# Designing a nanobody against a Pseudomonas thioredoxin family protein

The target is a thioredoxin family protein, possibly one domain of it, from an unclassified Pseudomonas. The site comprises a helix near its C-terminus and neighbouring strands and loops.

Target sequence: MGLATATIANAEDYRQVLSSSRPVFLLFVSARCPACSQAVPLFERVAANYPEVVSMVLDCENTPRHPEVKGTPTWLIYLNGELKEAFKGLGAPEDQDQFVEDTFARYAR

Starting nanobody: QVQLQESGGGLVQAGGSLRLSCAVSGITISDVLMYWYRQAPGKQRELVAIIFRSGSAQYADSAKGRFTISRDNTKNTVYLQMDNLKPEDTAVYYCNARLGRPDYWGQGTQVTVSS

Predicted structure:
């Protein structure tokens, strides 16, 4: 299962998660984010097919602030401890399936 | 076989404009996601813009408000209109098509912005 159930509660948790040799995909969401209601189930469904990726859905209200996260949903992709992508949104509803699947395929090596 | 060919780069003064083109063959651009990336010397490649299947667009912060991605489906061509260019926009610009695996990339076109 590629979707992690752990949370990030502090800077040390961030460092531990991001130090992974596996790709790390972080989807930041919030309770007052209409787009997140579609984004989260889609992200989780696709993540289940990519066990090589550490995939986390993180609630902005319960996660320490990340400087690249200025709105929700925001999808951060880390490879070898380096931020590779910071997507602001996942596209229009009709585009999101392809975008999420293509992005996992590209970065989940 | 899929091919992407960028054109339209060149030397331009700061504040100027350029229109990049990415001519695509072997796939239909309205069926896939199309991207513009750029890479400056000594830097990692960075996303500039995405045009989704629907025709909607998303931009990197560095491009927002100055660059416009668009496409002409009858010519199977993607464009990047770049306005108010700055020296930090100097880079090789690449178009990219995602069709599952593999990725398809163009050869790149050089954009140089002088002060």
């Amino acid at each position: 299962m590629g979707l992690a159930t752990a949370t990030i509660a502090n800077a040390e948790d961030y460092r531990q998660v991001l130090s992974s040799s596996r790709p790390v995909f972080l989807l930041f969401v919030s309770a007052r984010c209409p787009a997140c209601s579609q984004a989260v189930p889609l992200f989780e469904r696709v993540a289940a097919n990519y066990p090589e990726v550490v995939s986390m859905v993180l609630d902005c209200e319960n996660t320490p602030r990340h400087p690249e996260v200025k709105g929700t949903p925001t999808w951060l992709i880390y490879l070898n401890g380096e931020l590779k992508e910071a997507f602001k949104g996942l596209g229009a509803p009709e585009d999101q399936d392809q975008f999420v699947e293509d992005t996992f395929a590209r970065y989940a090596r | 076989q899929v091919q992407l060919q960028e054109s339209g780069g060149g030397l331009v003064q700061a504040g100027g404009s350029l229109r990049l083109s990415c001519a695509v063959s072997g796939i239909t651009i309205s069926d896939v996601l199309m991207y513009w990336y750029r890479q400056a010397p000594g830097k990692q490649r960075e996303l500039v813009a995405i045009i989704f299947r629907s025709g909607s667009a998303q931009y990197a912060d560095s491009a927002k408000g100055r660059f416009t991605i668009s496409r002409d489906n009858t010519k199977n061509t993607v464009y990047l209109q770049m306005d108010n260019l700055k020296p930090e926009d100097t880079a090789v610009y690449y178009c990219n098509a995602r069709l599952g695996r593999p990725d398809y990339w163009g050869q790149g076109t050089q954009v140089t912005v002088s002060s």

All structures and outcomes here are computational predictions, and real binding may differ. Numbering runs sequentially along each chain, without an antibody scheme. Each candidate mutates the working design, the best nanobody so far, and is compared with it.

## The CDR1 and CDR3 loops

Problem: CDR3's Leu99 has no steady target contact. What does p.Leu99Lys do?

Solution: Predicted affinity is lower, with no reliable binding pose. The contacts do not explain why.

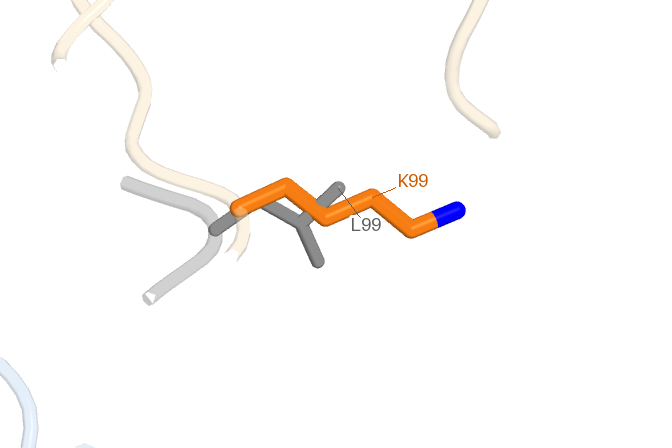
Close-up of p.Leu99Lys overlaid on the earlier pose, old side chain gray and new orange, with no target residue (otherwise blue) near enough to draw. Only one of the repeated predictions is pictured each time, with dashes for its possible hydrogen bonds; a bond that most other predictions lack is treated as absent in the text.

Problem: CDR1's Val32 grazes target Gln98. How does p.Val32Pro fare?

Solution: Predicted binding is greatly improved, and this becomes the working design. Pro32 still only grazes Gln98. Binder Tyr37 gains packing on target Glu85, and binder Gln58 reaches target Gly89 and Gly91, while binder Leu33 and Arg53 lose some packing. Proline restricts the backbone, so it may hold CDR1 in a favorable shape.

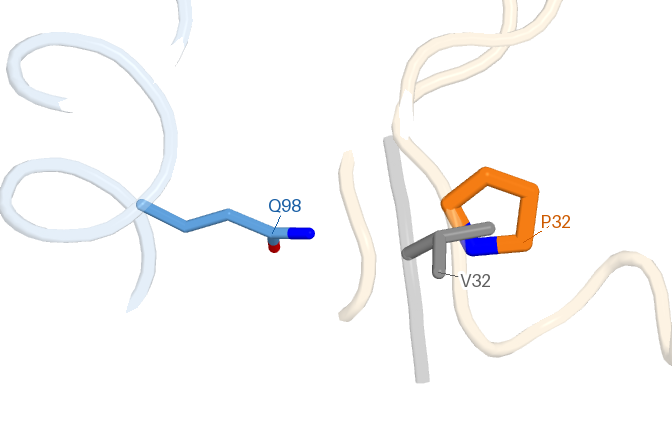
p.Val32Pro with target Gln98.

Problem: CDR3's Arg98 lies against target Asp102 and the similarly charged Arg106. What follows from p.Arg98Lys?

Solution: It is predicted to be very damaging. Lysine keeps both packing contacts, but backbone hydrogen bonds from binder Gly100 to target Asp102 and binder Gln58 to target Gly91 disappear. Conserving charge apparently does not conserve the fit.

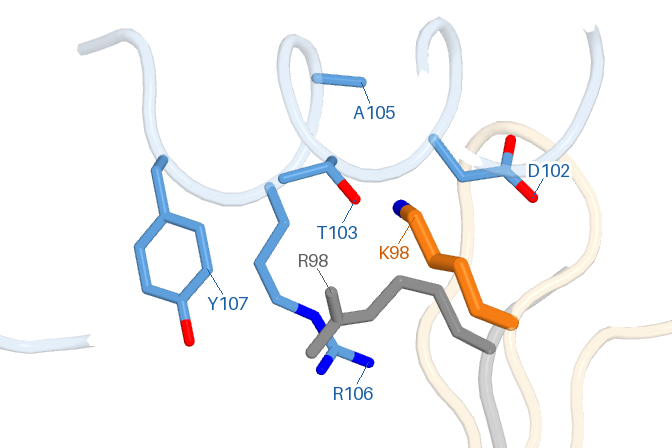
p.Arg98Lys with target Asp102 and Arg106.

Problem: The backbone of CDR3's Gly100 hydrogen-bonds to target Asp102. What about p.Gly100Arg?

Solution: Predicted binding is reduced. The bond survives, but binder Arg98 stops packing on that aspartate, so the two arginines may compete for room.

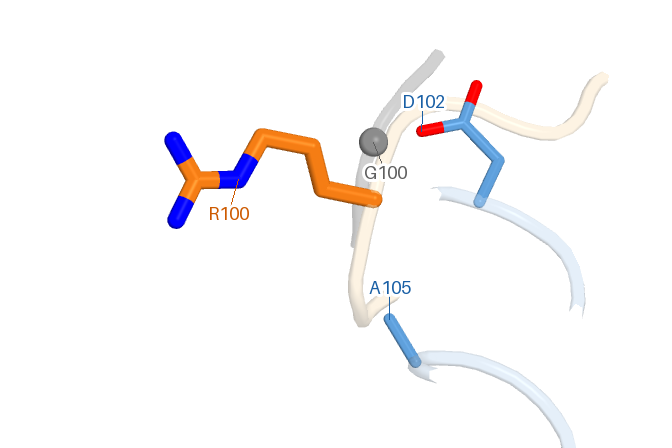
p.Gly100Arg with target Asp102 and Ala105.

## The loops along the target helix

Problem: CDR2's Phe52 rests on target Gly91, Asp95 and Phe99. In CDR3, Arg98 and Gly100 contact target Asp102, and Asp103 salt-bridges target Arg106. How do p.Phe52Val, p.Arg98Tyr, p.Gly100Tyr and p.Asp103Gln fare together?

Solution: Predicted affinity is much lower, and no dependable pose emerges. Losing the aromatic ring at 52 may contribute, but no mutation is isolated.

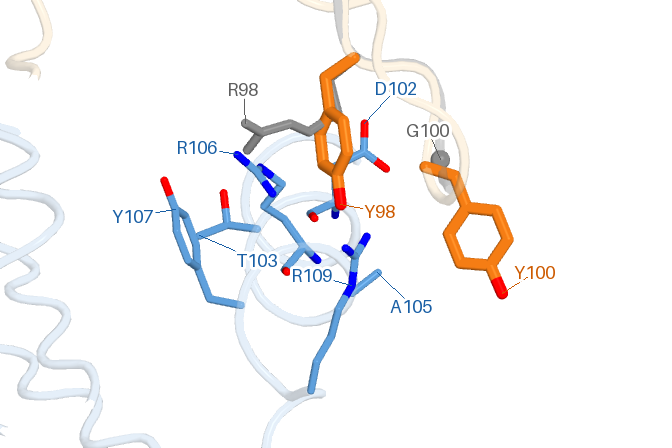
p.Arg98Tyr and p.Gly100Tyr overlaid on the earlier pose, with target Asp102 and Arg106.

Problem: CDR1's Leu33 sits against target Gln98 and Phe99, and CDR2's Gln58 bonds to the backbone of target Gly89 and Gly91. What if p.Leu33Ser and p.Gln58Tyr join p.Arg98Asp and p.Asp103Tyr, both beside target Arg106?

Solution: The set is predicted to be severely damaging, leaving the pose uncertain. Removing a hydrophobic side chain and a salt bridge together could be responsible.

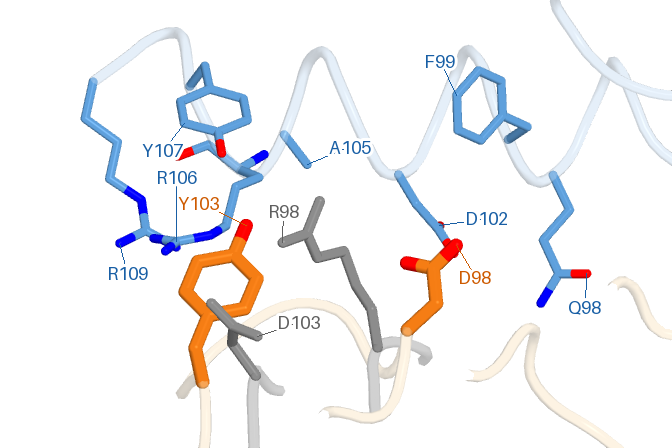
p.Arg98Asp and p.Asp103Tyr overlaid on the earlier pose, with target Asp102 and Arg106.

Problem: CDR2's Ser54 touches target Glu94 and hydrogen-bonds to Asp95 through backbone and side chain. What does p.Ser54Asn do?

Solution: Predicted binding is sharply reduced. Asn54 still touches Glu94, but both it and binder Ser56 lose their bonds to Asp95, although binder Arg53 gains one. A small hydroxyl probably fits this carboxylate better than a bulkier amide.

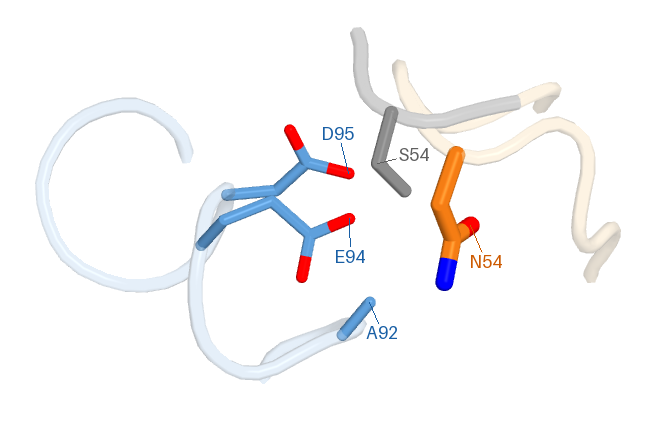
p.Ser54Asn with target Glu94 and Asp95.

Problem: CDR1's Thr28 makes no lasting target contact. Does p.Thr28Ala matter?

Solution: Predicted binding is essentially unchanged, probably because alanine also stays clear of the target. The mutation is not kept.

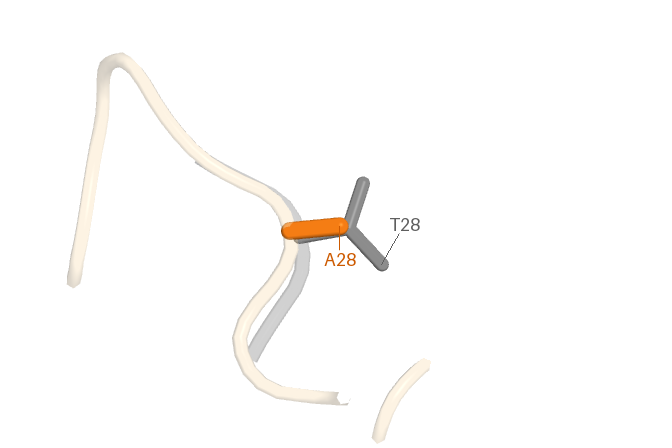
p.Thr28Ala, with no target residue near enough to draw.

Problem: Binder Tyr35 (CDR1), Tyr59 (CDR2) and Arg101 (CDR3) brush target Phe99, Lys88 and Arg109 respectively, while binder Arg98 meets target Asp102 and Arg106. What comes of p.Tyr35Asp, p.Tyr59Asp, p.Arg98Leu and p.Arg101Lys?

Solution: Predicted affinity is far lower, without a trustworthy pose. The tyrosines may support the nanobody's own structure, though blame cannot be apportioned.

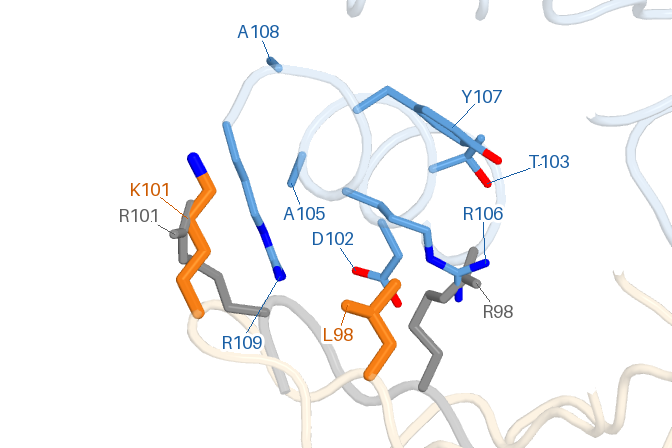
p.Arg98Leu and p.Arg101Lys with target Asp102, Arg106 and Arg109.

Problem: Binder Leu33 covers target Gln98 and Phe99. How does p.Leu33Ile compare?

Solution: It is predicted to be tolerated, but is not adopted. Isoleucine, similarly sized and hydrophobic, keeps both contacts, though binder Gln58 loses some of its own.

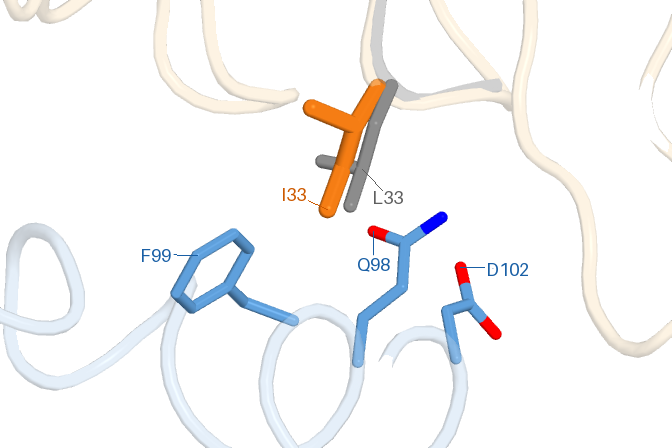
p.Leu33Ile with target Gln98 and Phe99.

Problem: Binder Leu33 meets target Gln98 and Phe99, binder Arg98, Leu99 and Gly100 surround target Asp102, and Arg98 also faces target Arg106. What do p.Leu33Ile, p.Arg98Asn, p.Leu99Lys and p.Gly100Arg do together?

Solution: The combination is predicted to be advantageous and becomes the working design. Asn98 packs on Arg106 without the like charge, Arg100 settles against target Asp102 and Ala105, and binder Arg101 bonds to Ala105's backbone. Binder Gln58 trades target Gly89 and Gly91 for packing on Lys88.

Individually, the other three mutations are neutral or harmful in the predictions. Asn98 may relieve repulsion and make room for Arg100, but it is never tested alone.

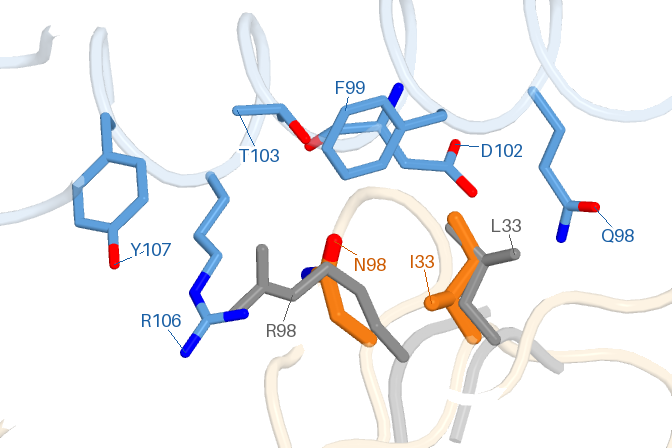
p.Arg98Asn and p.Leu33Ile with target Gln98, Phe99, Asp102 and Arg106.

## CDR3 and CDR2 on either side of the site

Problem: CDR3's Asn96 hydrogen-bonds to target Arg106. What is the effect of p.Asn96Asp?

Solution: Predicted binding is greatly reduced, and no convincing pose remains. A salt bridge looks plausible, but an acid here might repel binder Asp103, which already pairs with that arginine.

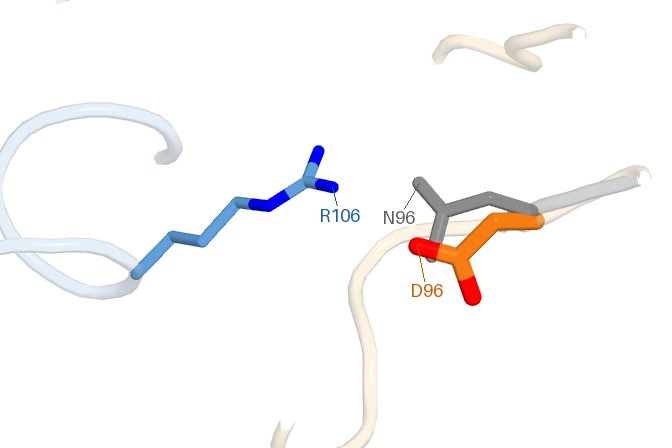
p.Asn96Asp overlaid on the earlier pose, with target Arg106.

Problem: Binder Phe52 spans target Gly91, Asp95 and Phe99. How does p.Phe52Pro fare?

Solution: It is predicted to be highly damaging. Proline reaches only Asp95, and binder Ser56 and Gln58 lose hydrogen bonds. The aromatic ring likely fills space that smaller residues cannot, and proline may also distort CDR2.

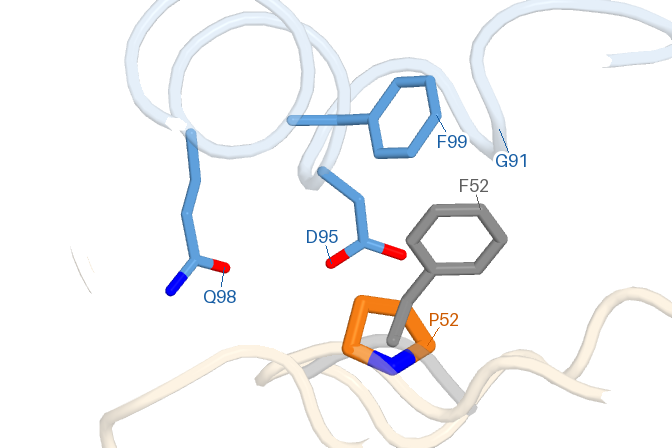
p.Phe52Pro with target Gly91, Asp95 and Phe99.

Problem: Binder Gln58 lies along target Lys88 and bonds to its backbone. What does p.Gln58Asn change?

Solution: Predicted affinity is much lower. The bond persists, but the packing goes, as does binder Ser54's contact with target Glu94. The shorter side chain may pull CDR2 out of position.

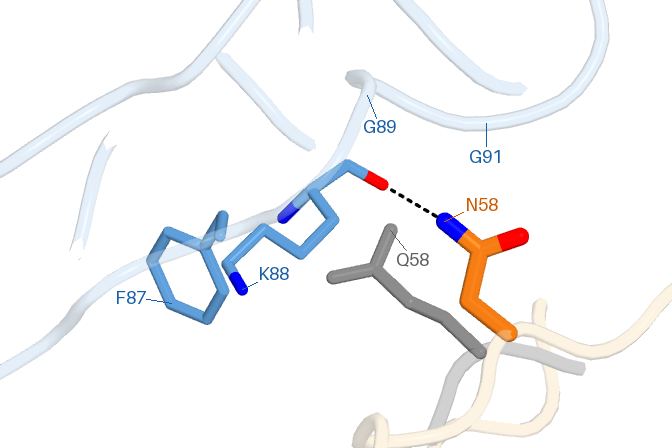
p.Gln58Asn with target Phe87 and Lys88.

Problem: Binder Asp31 (CDR1), Asn96, Arg100 and Arg101 (CDR3) hydrogen-bond to target Gln98, Arg106, Asp102 and Ala105 respectively. What results from p.Asp31Ser, p.Asn96Glu, p.Arg100Lys and p.Arg101Asp?

Solution: Predicted binding is strongly reduced. The pose shifts, all those bonds vanish, and framework Tyr37 and Gln44 release target Glu85 and Glu82. An acid at 96 is again suspect, though not isolated here.

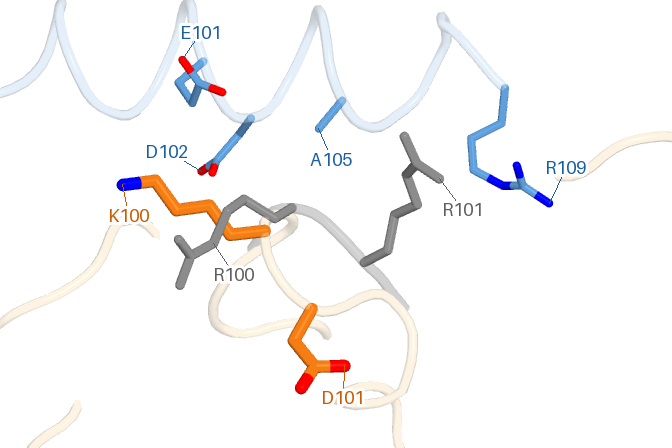
p.Arg100Lys and p.Arg101Asp with target Glu101, Asp102, Ala105 and Arg109.

## Loop positions around the helix

Problem: CDR3's Pro102 has no persistent target contact. What does p.Pro102Ala do?

Solution: Predicted affinity is higher, making this the working design. Ala102 also stays off the target, but binder Arg101 gains packing on target Ala105. A more flexible backbone may let the loop settle.

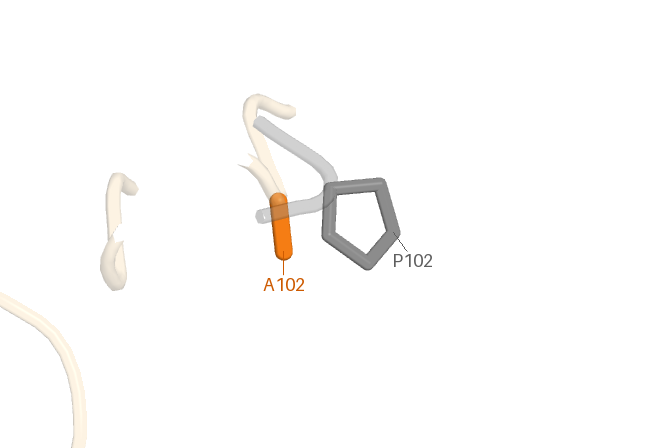
p.Pro102Ala, with no target residue near enough to draw.

Problem: Binder Asp31 bonds through its backbone to target Gln98. What about p.Asp31Ser alone?

Solution: It is predicted to be tolerated and is not kept. The bond remains, presumably because it needs no particular side chain, though framework Gln44 loses its bond to target Glu82.

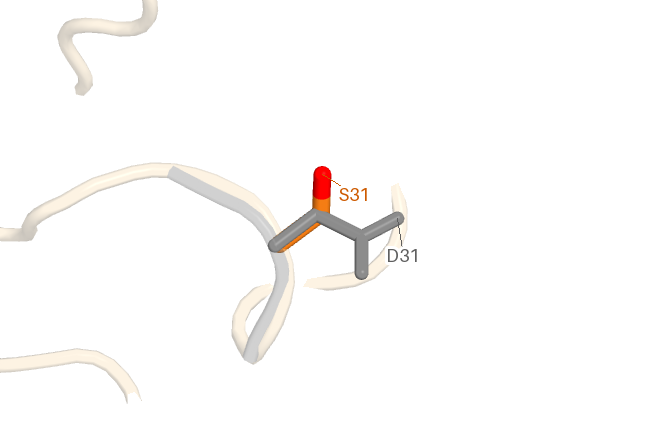
p.Asp31Ser, with no target residue near enough to draw.

Problem: Binder Asp103 forms a salt bridge with target Arg106. How does p.Asp103Ser fare?

Solution: Predicted binding is about unchanged, so Asp103 stays. Serine hardly reaches Arg106, but a new salt bridge between binder Arg100 and target Glu101 may compensate.

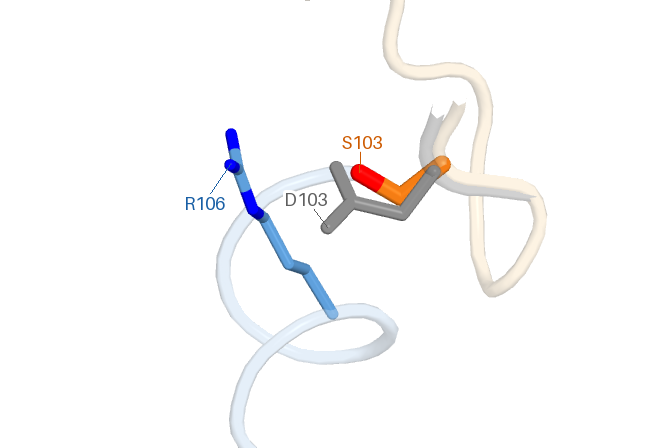
p.Asp103Ser with target Arg106.

Problem: CDR2's Arg53 skims target Asp95 and Gln98. What follows from p.Arg53Gln?

Solution: Predicted affinity is similar, and the working design stands. Glutamine packs on Gln98, and the charge appears dispensable.

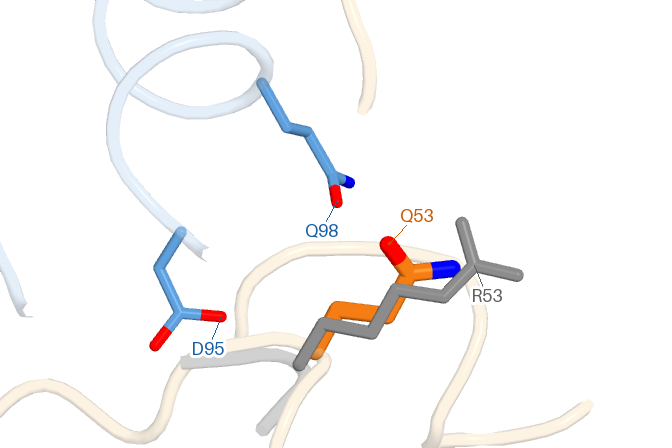
p.Arg53Gln with target Asp95 and Gln98.

## What the target wants

The best design carries p.Val32Pro, p.Leu33Ile, p.Arg98Asn, p.Leu99Lys, p.Gly100Arg and p.Pro102Ala. Its interface is confidently modelled, and its predicted binding is greatly improved over the start.

Final nanobody: QVQLQESGGGLVQAGGSLRLSCAVSGITISDPIMYWYRQAPGKQRELVAIIFRSGSAQYADSAKGRFTISRDNTKNTVYLQMDNLKPEDTAVYYCNANKRRADYWGQGTQVTVSS

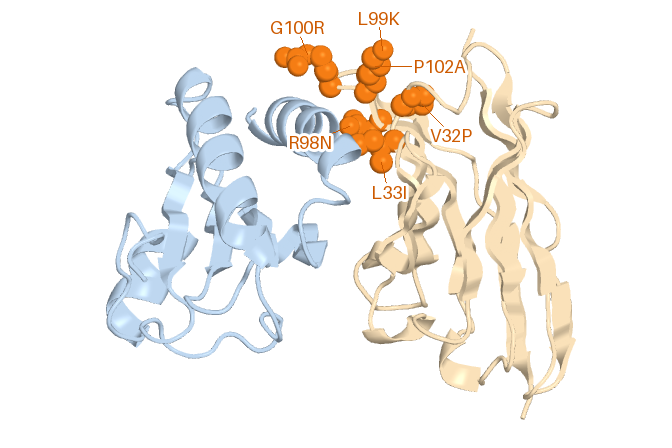
The final complex, target pale blue and binder pale orange, with side chains that differ from the start as orange spheres.

The predictions favor hydrophobic cover for target Phe87 and Phe99: phenylalanine at binder 52, leucine or isoleucine at 33, and the unvaried Leu47 and Ile50. Around it, they favor small hydroxyls at binder 54 and 56 for target Asp95, glutamine's reach at 58 for the Lys88 backbone, and neutral Asn96 for Arg106. Framework Tyr37, Gln44 and Asp61 add polar contacts, untested by mutation.

Loop shape also seems to count, with proline preferred at binder 32 and alanine at 102. Asn98, Lys99 and Arg100 are supported only as a group, alongside Ile33, while positions 28, 31, 53 and 103 tolerate the single changes tried. The predictions argue against acids at binder 96, lysine at 98, enlarging Ser54, and shrinking Phe52 or Gln58.